# Substitutions in a minibinder against a Rhizobium DUF982 protein

The site on this DUF982 domain-containing protein, from an unclassified Rhizobium, posed a problem of mixed chemistry. Its helices presented nonpolar side chains among charged and polar ones, so a 64-residue minibinder had to cover a greasy surface while accommodating its hydrophilic neighbours.

Target sequence: MMMKHMWQSGVLLGGAGLDGQTVSIADTRSAAEFLLSGWGRERKDAYLRAVRACAQALKGQIPHSAAAATFVSAVVEARYEINLFDTFWENFDAEISRAAEELISADFPFWAYGDAAAESARS

Starting binder: TIEDIFDKLSDSAAPKLLRLLINGDEDAVEAFLTAYDDASGDSDDDDEAEKKLEKALKKALEKM

Predicted complex (target, then binder):
Amino acid sequence: MMMKHMWQSGVLLGGAGLDGQTVSIADTRSAAEFLLSGWGRERKDAYLRAVRACAQALKGQIPHSAAAATFVSAVVEARYEINLFDTFWENFDAEISRAAEELISADFPFWAYGDAAAESARS
Amino acid sequence: TIEDIFDKLSDSAAPKLLRLLINGDEDAVEAFLTAYDDASGDSDDDDEAEKKLEKALKKALEKM
């Protein structure tokens, strides 16, 4: 049971709205704080979808990876500069869990979420 | 249900709920959802419903 709500891929944000700073977002709580306090752009449709998805994920209604996808869409729509990075430090524990999961499951829901994620829940 | 409420939230109400969630205040989240369900009943004016919700929620939370 993870208290951090860590995403497998984090997001580095940059651009004019951040005064030359970079912001690292790697969990749903950090994404929510950015949407509420750090957002310096217009609140368009993708922003609102990300707000709702973060809330749903924090209540356990949807996976945190789904919130991550909506957050990426929001920052892209708002024209932030983004880079994705692997959360390697936390992924070491996840690699152990993934190895066990790979032995018993073919559940790969988010691997191609950007393009086609519909094949994820075969089990 | 909670899922129905997330879909019904106005564009200005959803960020307020998210703020309560990141604060980890489960009592405030329940109060928000209850007040929203009560306030959004017959109101046609989203702005009026939101003002009523905001006042009710603010009143409930200030006692904390």

At the start, binder helix 2 lay across target A32, L36, V51, C54, A55 and L58, while helix 1 met target R52, Q56, K59 and Q61. All structures and binding outcomes here were predicted from models, and none was measured. Substitutions always refer to the binder, and each set was made on the working design, the best one up to that point.

## Design 1: D11S, L18V, R19Q

With D11S, L18V and R19Q applied, binding was predicted to weaken, and the starting binder remained the working design. No reliable pose emerged. In helix 2, D11 had formed a salt bridge with target R52, L18 had covered the nonpolar patch, and R19 had touched target L36. Shortening all three may have removed too much contact.

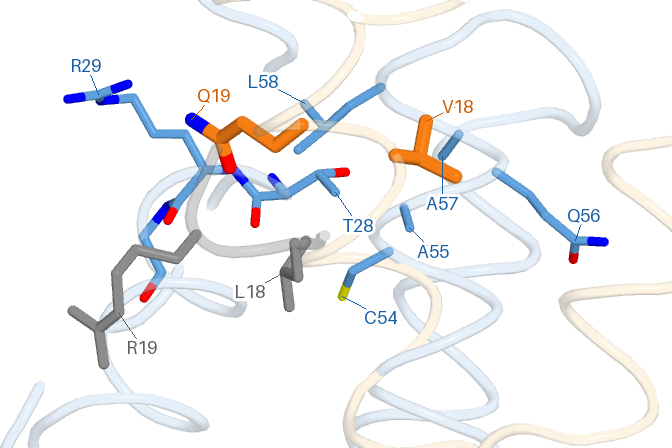
L18V and R19Q overlaid on the earlier pose near target R29, C54, A55 and L58, with old side chains gray, new ones orange and target residues blue. These views use one predicted model apiece and draw its polar contacts as dashes; a bond that most other predictions lack is treated as absent in the text.

## Design 2: F6I, P15I, R19K

The complex bearing F6I, P15I and R19K was likely tighter, and this became the working design. In helix 1, I6 kept the phenylalanine's contacts with target A55 and Q56 but packed against R52 in place of K59. Binder I2 gained target K59 and Q61, while I15 and K19 still met target V51 and L36. Helix 1 may have settled more closely, though no substitution could be credited alone.

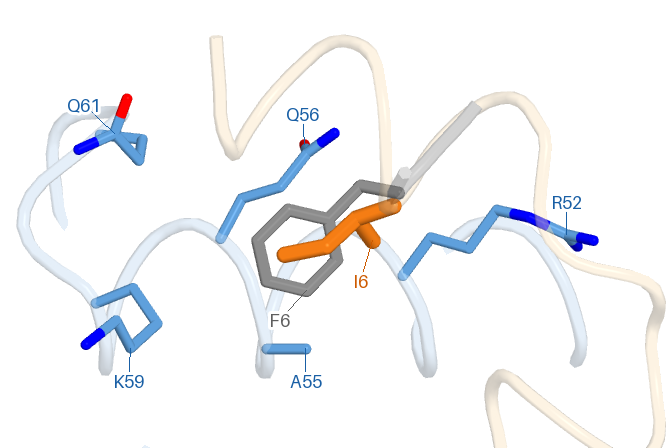
F6I beside target R52, A55, Q56 and K59.

## Design 3: E3A

E3A against the working design was computed to be equivalent, and was not kept. Alanine preserved the backbone hydrogen bond to target Q56 and the packing against Q56 and Q61, suggesting that this helix 1 position did not need a carboxylate.

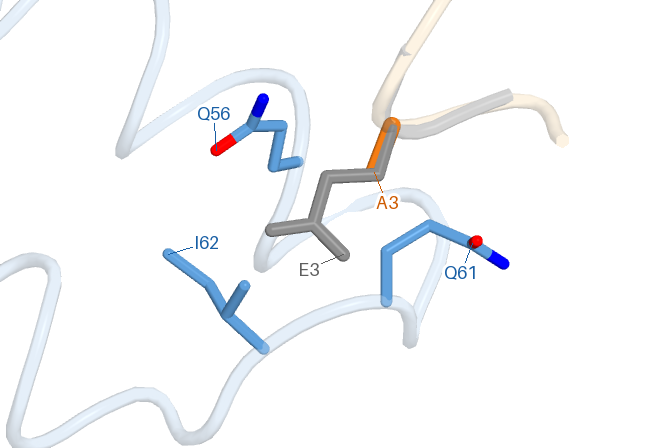
E3A beside target Q56, Q61 and I62.

## Design 4: D11Q

The D11Q variant's predicted binding was indistinguishable from the working design's, so D11 stayed. Glutamine gave up the salt bridge to target R52, kept L48 and reached R43. Nearby, binder D7 replaced I6 in a backbone hydrogen bond with target R52. The salt bridge seemed replaceable, perhaps because other contacts compensated.

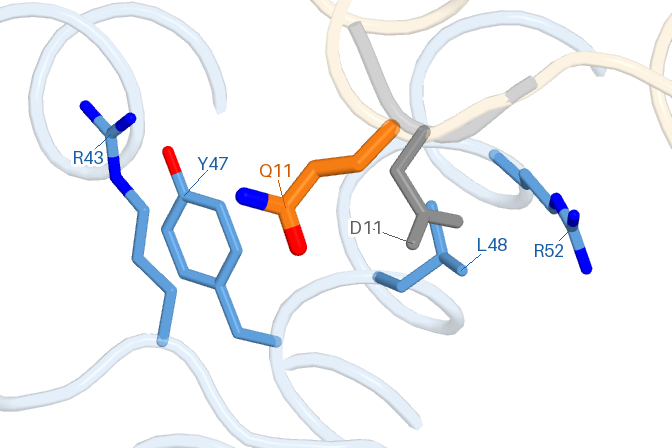
D11Q beside target R43, L48 and R52.

## Design 5: I6T, L17M, I22K

Under I6T, L17M and I22K, binding was expected to weaken, and the set was dropped. The model found no dependable pose. L17 had only grazed target A55, but I6 had packed against target R52, A55 and Q56, and I22 against E33 and L36. Making both isoleucines polar plausibly cost hydrophobic contact.

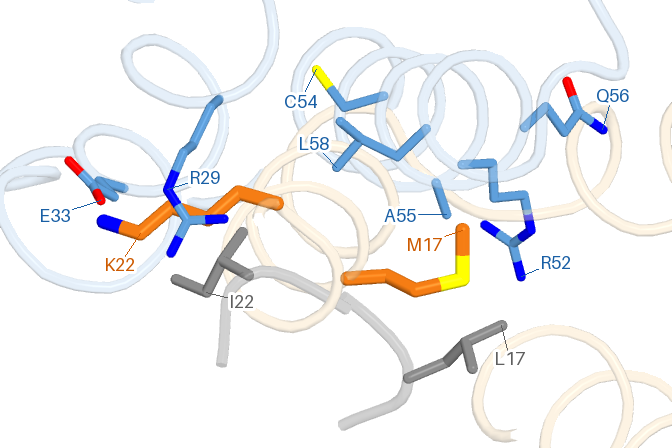
I22K and L17M overlaid on the earlier pose near target R29, E33 and A55.

## Design 6: E3H, A49V, E50V

The binder carrying E3H, A49V and E50V likely formed a tighter complex, and became the working design. H3 retained the glutamate's contacts with target Q56 and Q61, and both valines sat in helix 4 without lasting target contact. Binder I22 added packing against target R29 and A32, while binder V29 left target K59. The contacts did not reveal which substitution helped.

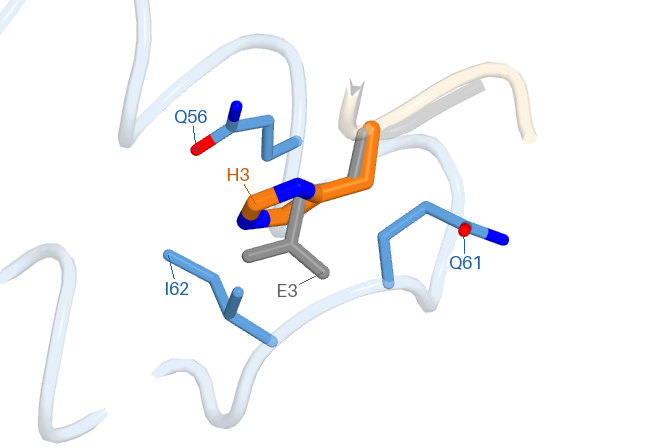
E3H beside target Q56, Q61 and I62.

## Design 7: I2M, D11R, L21R

I2M, D11R and L21R against the working design came out far weaker in the prediction, and were discarded. No pose could be trusted. I2 had lain against target K59 and Q61, D11 had paired with R52, and L21 had covered A55, L58 and K59. Arginines at these last two positions could have been repelled by the target's positive charges.

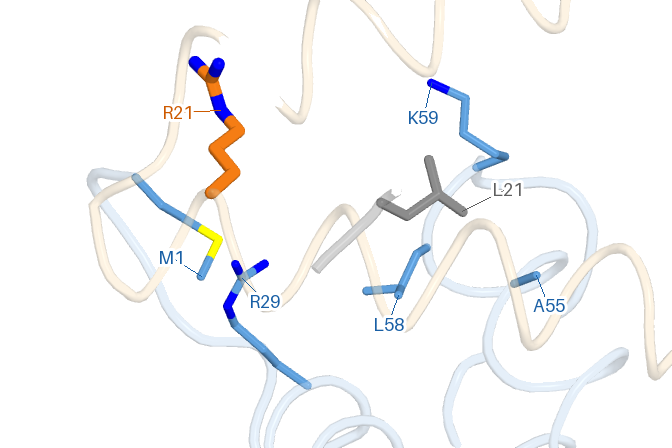
L21R overlaid on the earlier pose near target R29, A55, L58 and K59.

## Design 8: I15Q, L18H, I22P

The I15Q, L18H and I22P variant was predicted to be far inferior, and was set aside. Its placement was uncertain. These substitutions put polar groups where helix 2 had covered target V51 and the surrounding patch, and proline probably distorted the backbone that had hydrogen-bonded to target R29.

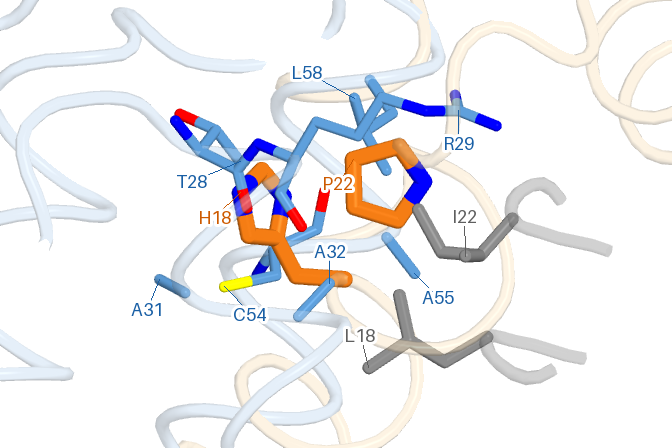
L18H and I22P overlaid on the earlier pose near target R29, A32, C54 and L58.

## Design 9: L9M

When L9M was applied, modelled binding weakened, so leucine stayed. This loop residue kept its backbone hydrogen bond to target R52. Binder H3 gained one to target Q61, and binder I22 lost packing against target R29. These small shifts did not clearly explain the decline.

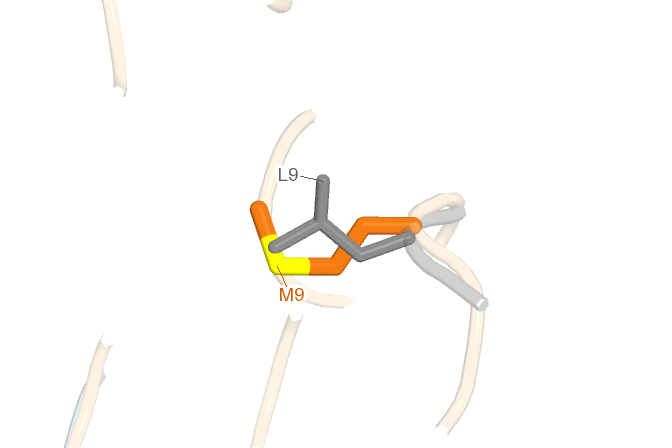
L9M, with no target residue close enough to be drawn.

## Design 10: I2L

The complex with I2L was likely tighter, and the substitution entered the working design. Leucine packed against target K59 and Q61 as isoleucine had, and binder H3 gained a backbone hydrogen bond to Q61. Leucine may have suited the start of helix 1 better. The new bond was probably not the whole explanation, since it also appeared with L9M.

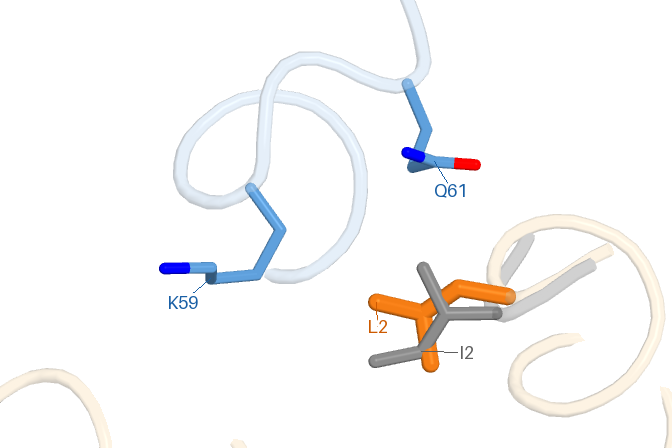
I2L beside target K59 and Q61.

## Design 11: L9V, L18I, L21M

L9V, L18I and L21M against the working design were computed to be far weaker, and were not retained. The binder moved to a different pose. V9 lost steady contact, I18 merely brushed target A69, V72 and S73, and M21 packed around target W7, A68 and V72. All three remained nonpolar, which suggested that shape mattered too.

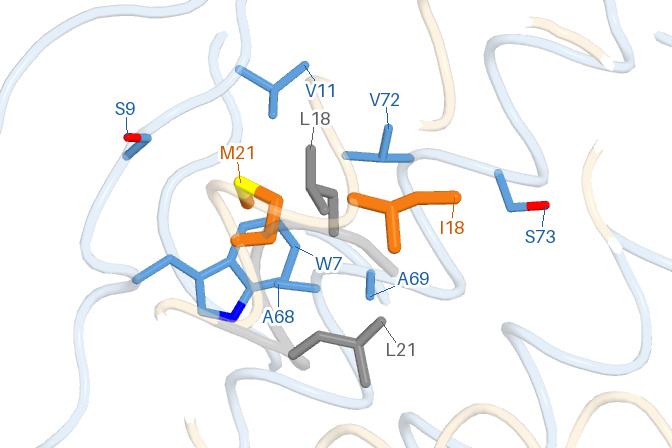
L21M and L18I near target W7, A69 and V72, with the old binder overlaid on the new pose.

## Design 12: L17F

The L17F variant's predicted binding was far inferior, and L17 stayed. Phenylalanine packed against target A55, which leucine had only skimmed, so the listed contacts did not explain the loss. The ring may have crowded helix 2 or the binder's own core.

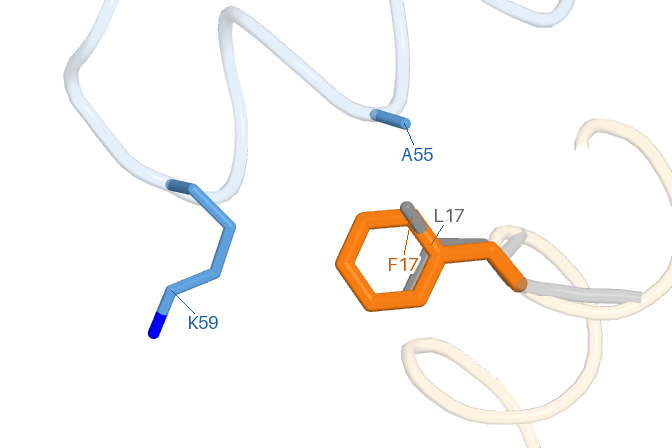
L17F beside target A55 and K59.

## Design 13: A60I

With A60I applied, binding was expected to strengthen, and this became the working design. Neither residue made lasting target contact from helix 4. Any benefit was presumably indirect, perhaps through firmer packing within the binder.

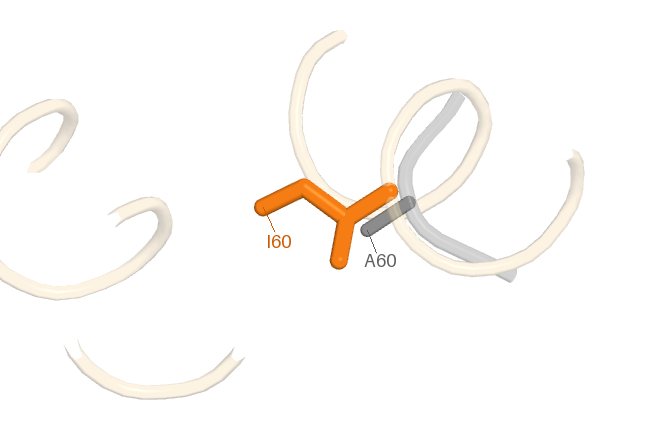
A60I, with no target residue near enough to be shown.

## Design 14: L2T, D7V, L33Y

The complex bearing L2T, D7V and L33Y was likely no different, and the working design stood. T2 only grazed target Q61, and V7 exchanged a hydrogen bond to target Q56 for a backbone one to R52. In helix 3, Y33 still met target K59, while binder Y36 gained K59 and Q61. These gains may have offset the contacts helix 1 lost.

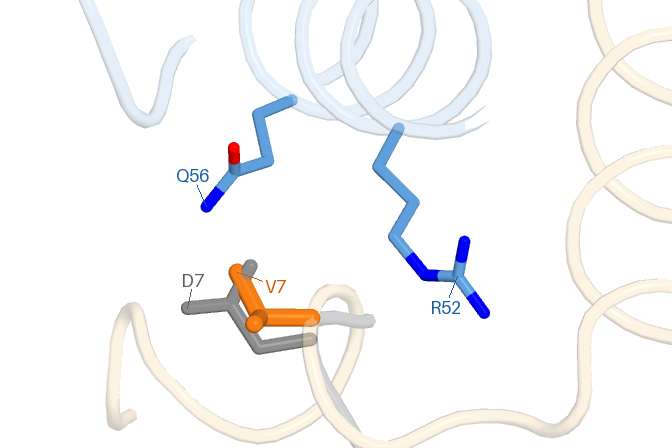
D7V beside target R52 and Q56.

## Design 15: I22E

I22E against the working design was far weaker in the model, and was rejected. No credible pose remained. Isoleucine had packed against target R29, A32, E33 and L36. Although R29 offered a possible partner, a carboxylate was probably costly beside E33 and the nonpolar residues.

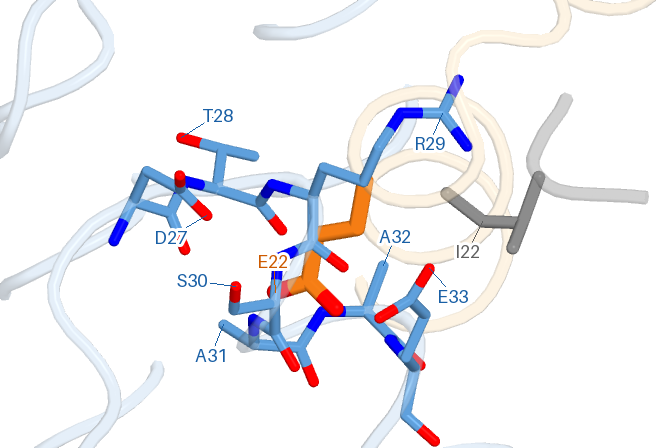
I22E overlaid on the earlier pose near target R29, A32 and E33.

## Design 16: D7E, A14L, L18M

The D7E, A14L and L18M variant was predicted to bind far less well, and was dropped. Its pose was unreliable. D7 had hydrogen-bonded to target Q56, A14 had sat against R52, and L18 had filled the patch. Longer side chains may have crowded a close fit, but their effects could not be separated.

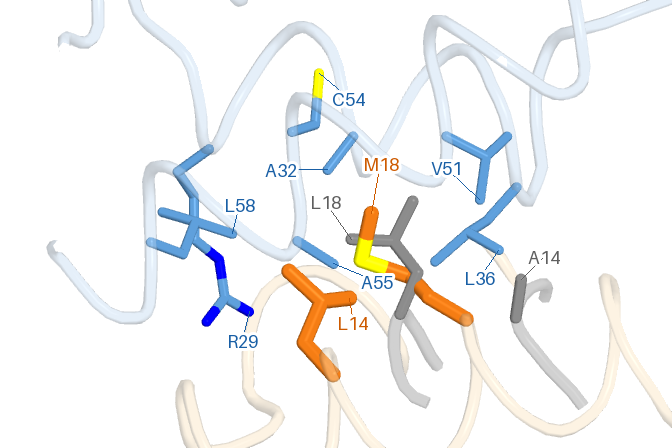
L18M and A14L near target A32, L36, V51 and A55.

## Design 17: L18R

When L18R was applied, predicted binding weakened sharply, so leucine stayed. The model could not place the binder with confidence. L18 had contacted target A32, L36, V51, C54 and A55, none of which could balance a buried positive charge, the likely cause of the loss.

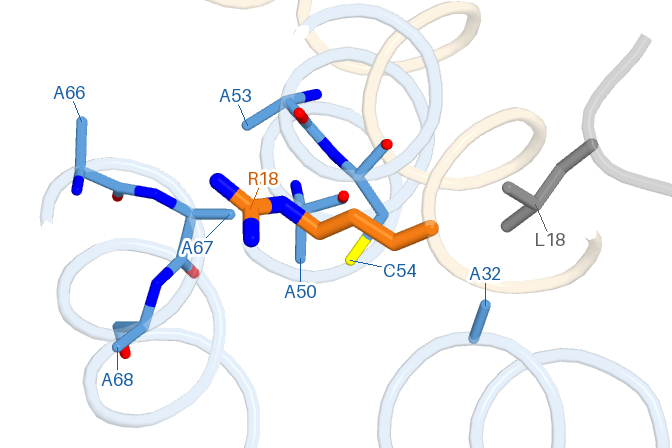
L18R overlaid on the earlier pose near target A32, A50, A53 and C54.

## Design 18: H3D, I15L, I22L

The complex with H3D, I15L and I22L was likely far looser, and the set was not adopted. No convincing pose was found. H3 had met target Q56 and Q61, I15 had met V51, and I22 had lain against A32 and L36. Altered branching in helix 2 or the new charge could have been responsible.

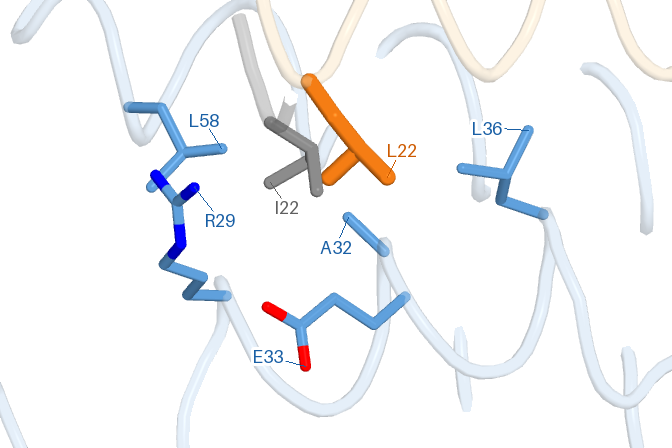
I22L beside target R29, A32, E33 and L36.

## The final design

Design 13 was the best overall, carrying I2L, E3H, F6I, P15I, R19K, A49V, E50V and A60I. It was predicted to bind far better than the starting binder, with a confidently modelled interface.

Final binder: TLHDIIDKLSDSAAIKLLKLLINGDEDAVEAFLTAYDDASGDSDDDDEVVKKLEKALKKILEKM

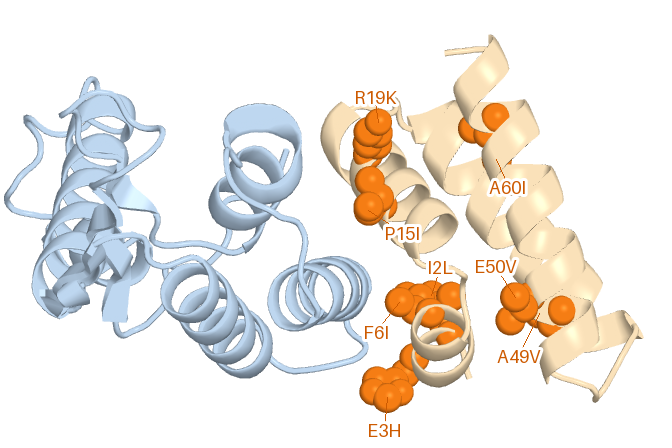
The final complex, with the target pale blue, the binder pale orange and side chains that differ from the start as orange spheres.

## What the target wanted

The predictions favored an aliphatic face on binder helix 2: L18 in the patch formed by target A32, L36, V51, C54 and A55, I22 beside target R29, A32 and L36, L21 over target A55 and L58, and I15 on target V51. Every design that altered position 18, 21 or 22 fared worse, although only L18R and I22E were tested alone.

Along helix 1, the models favored L2 against target K59 and Q61, and I6 against target R52, A55 and Q56. Position 3 accepted glutamate, alanine or histidine, and position 11 accepted aspartate or glutamine. Isoleucine at position 60 helped from outside the interface. The changes to avoid, by these predictions, were charge at 18 or 22, phenylalanine at 17 and methionine at 9, and even swaps between similar nonpolar residues on the helix 2 face called for caution.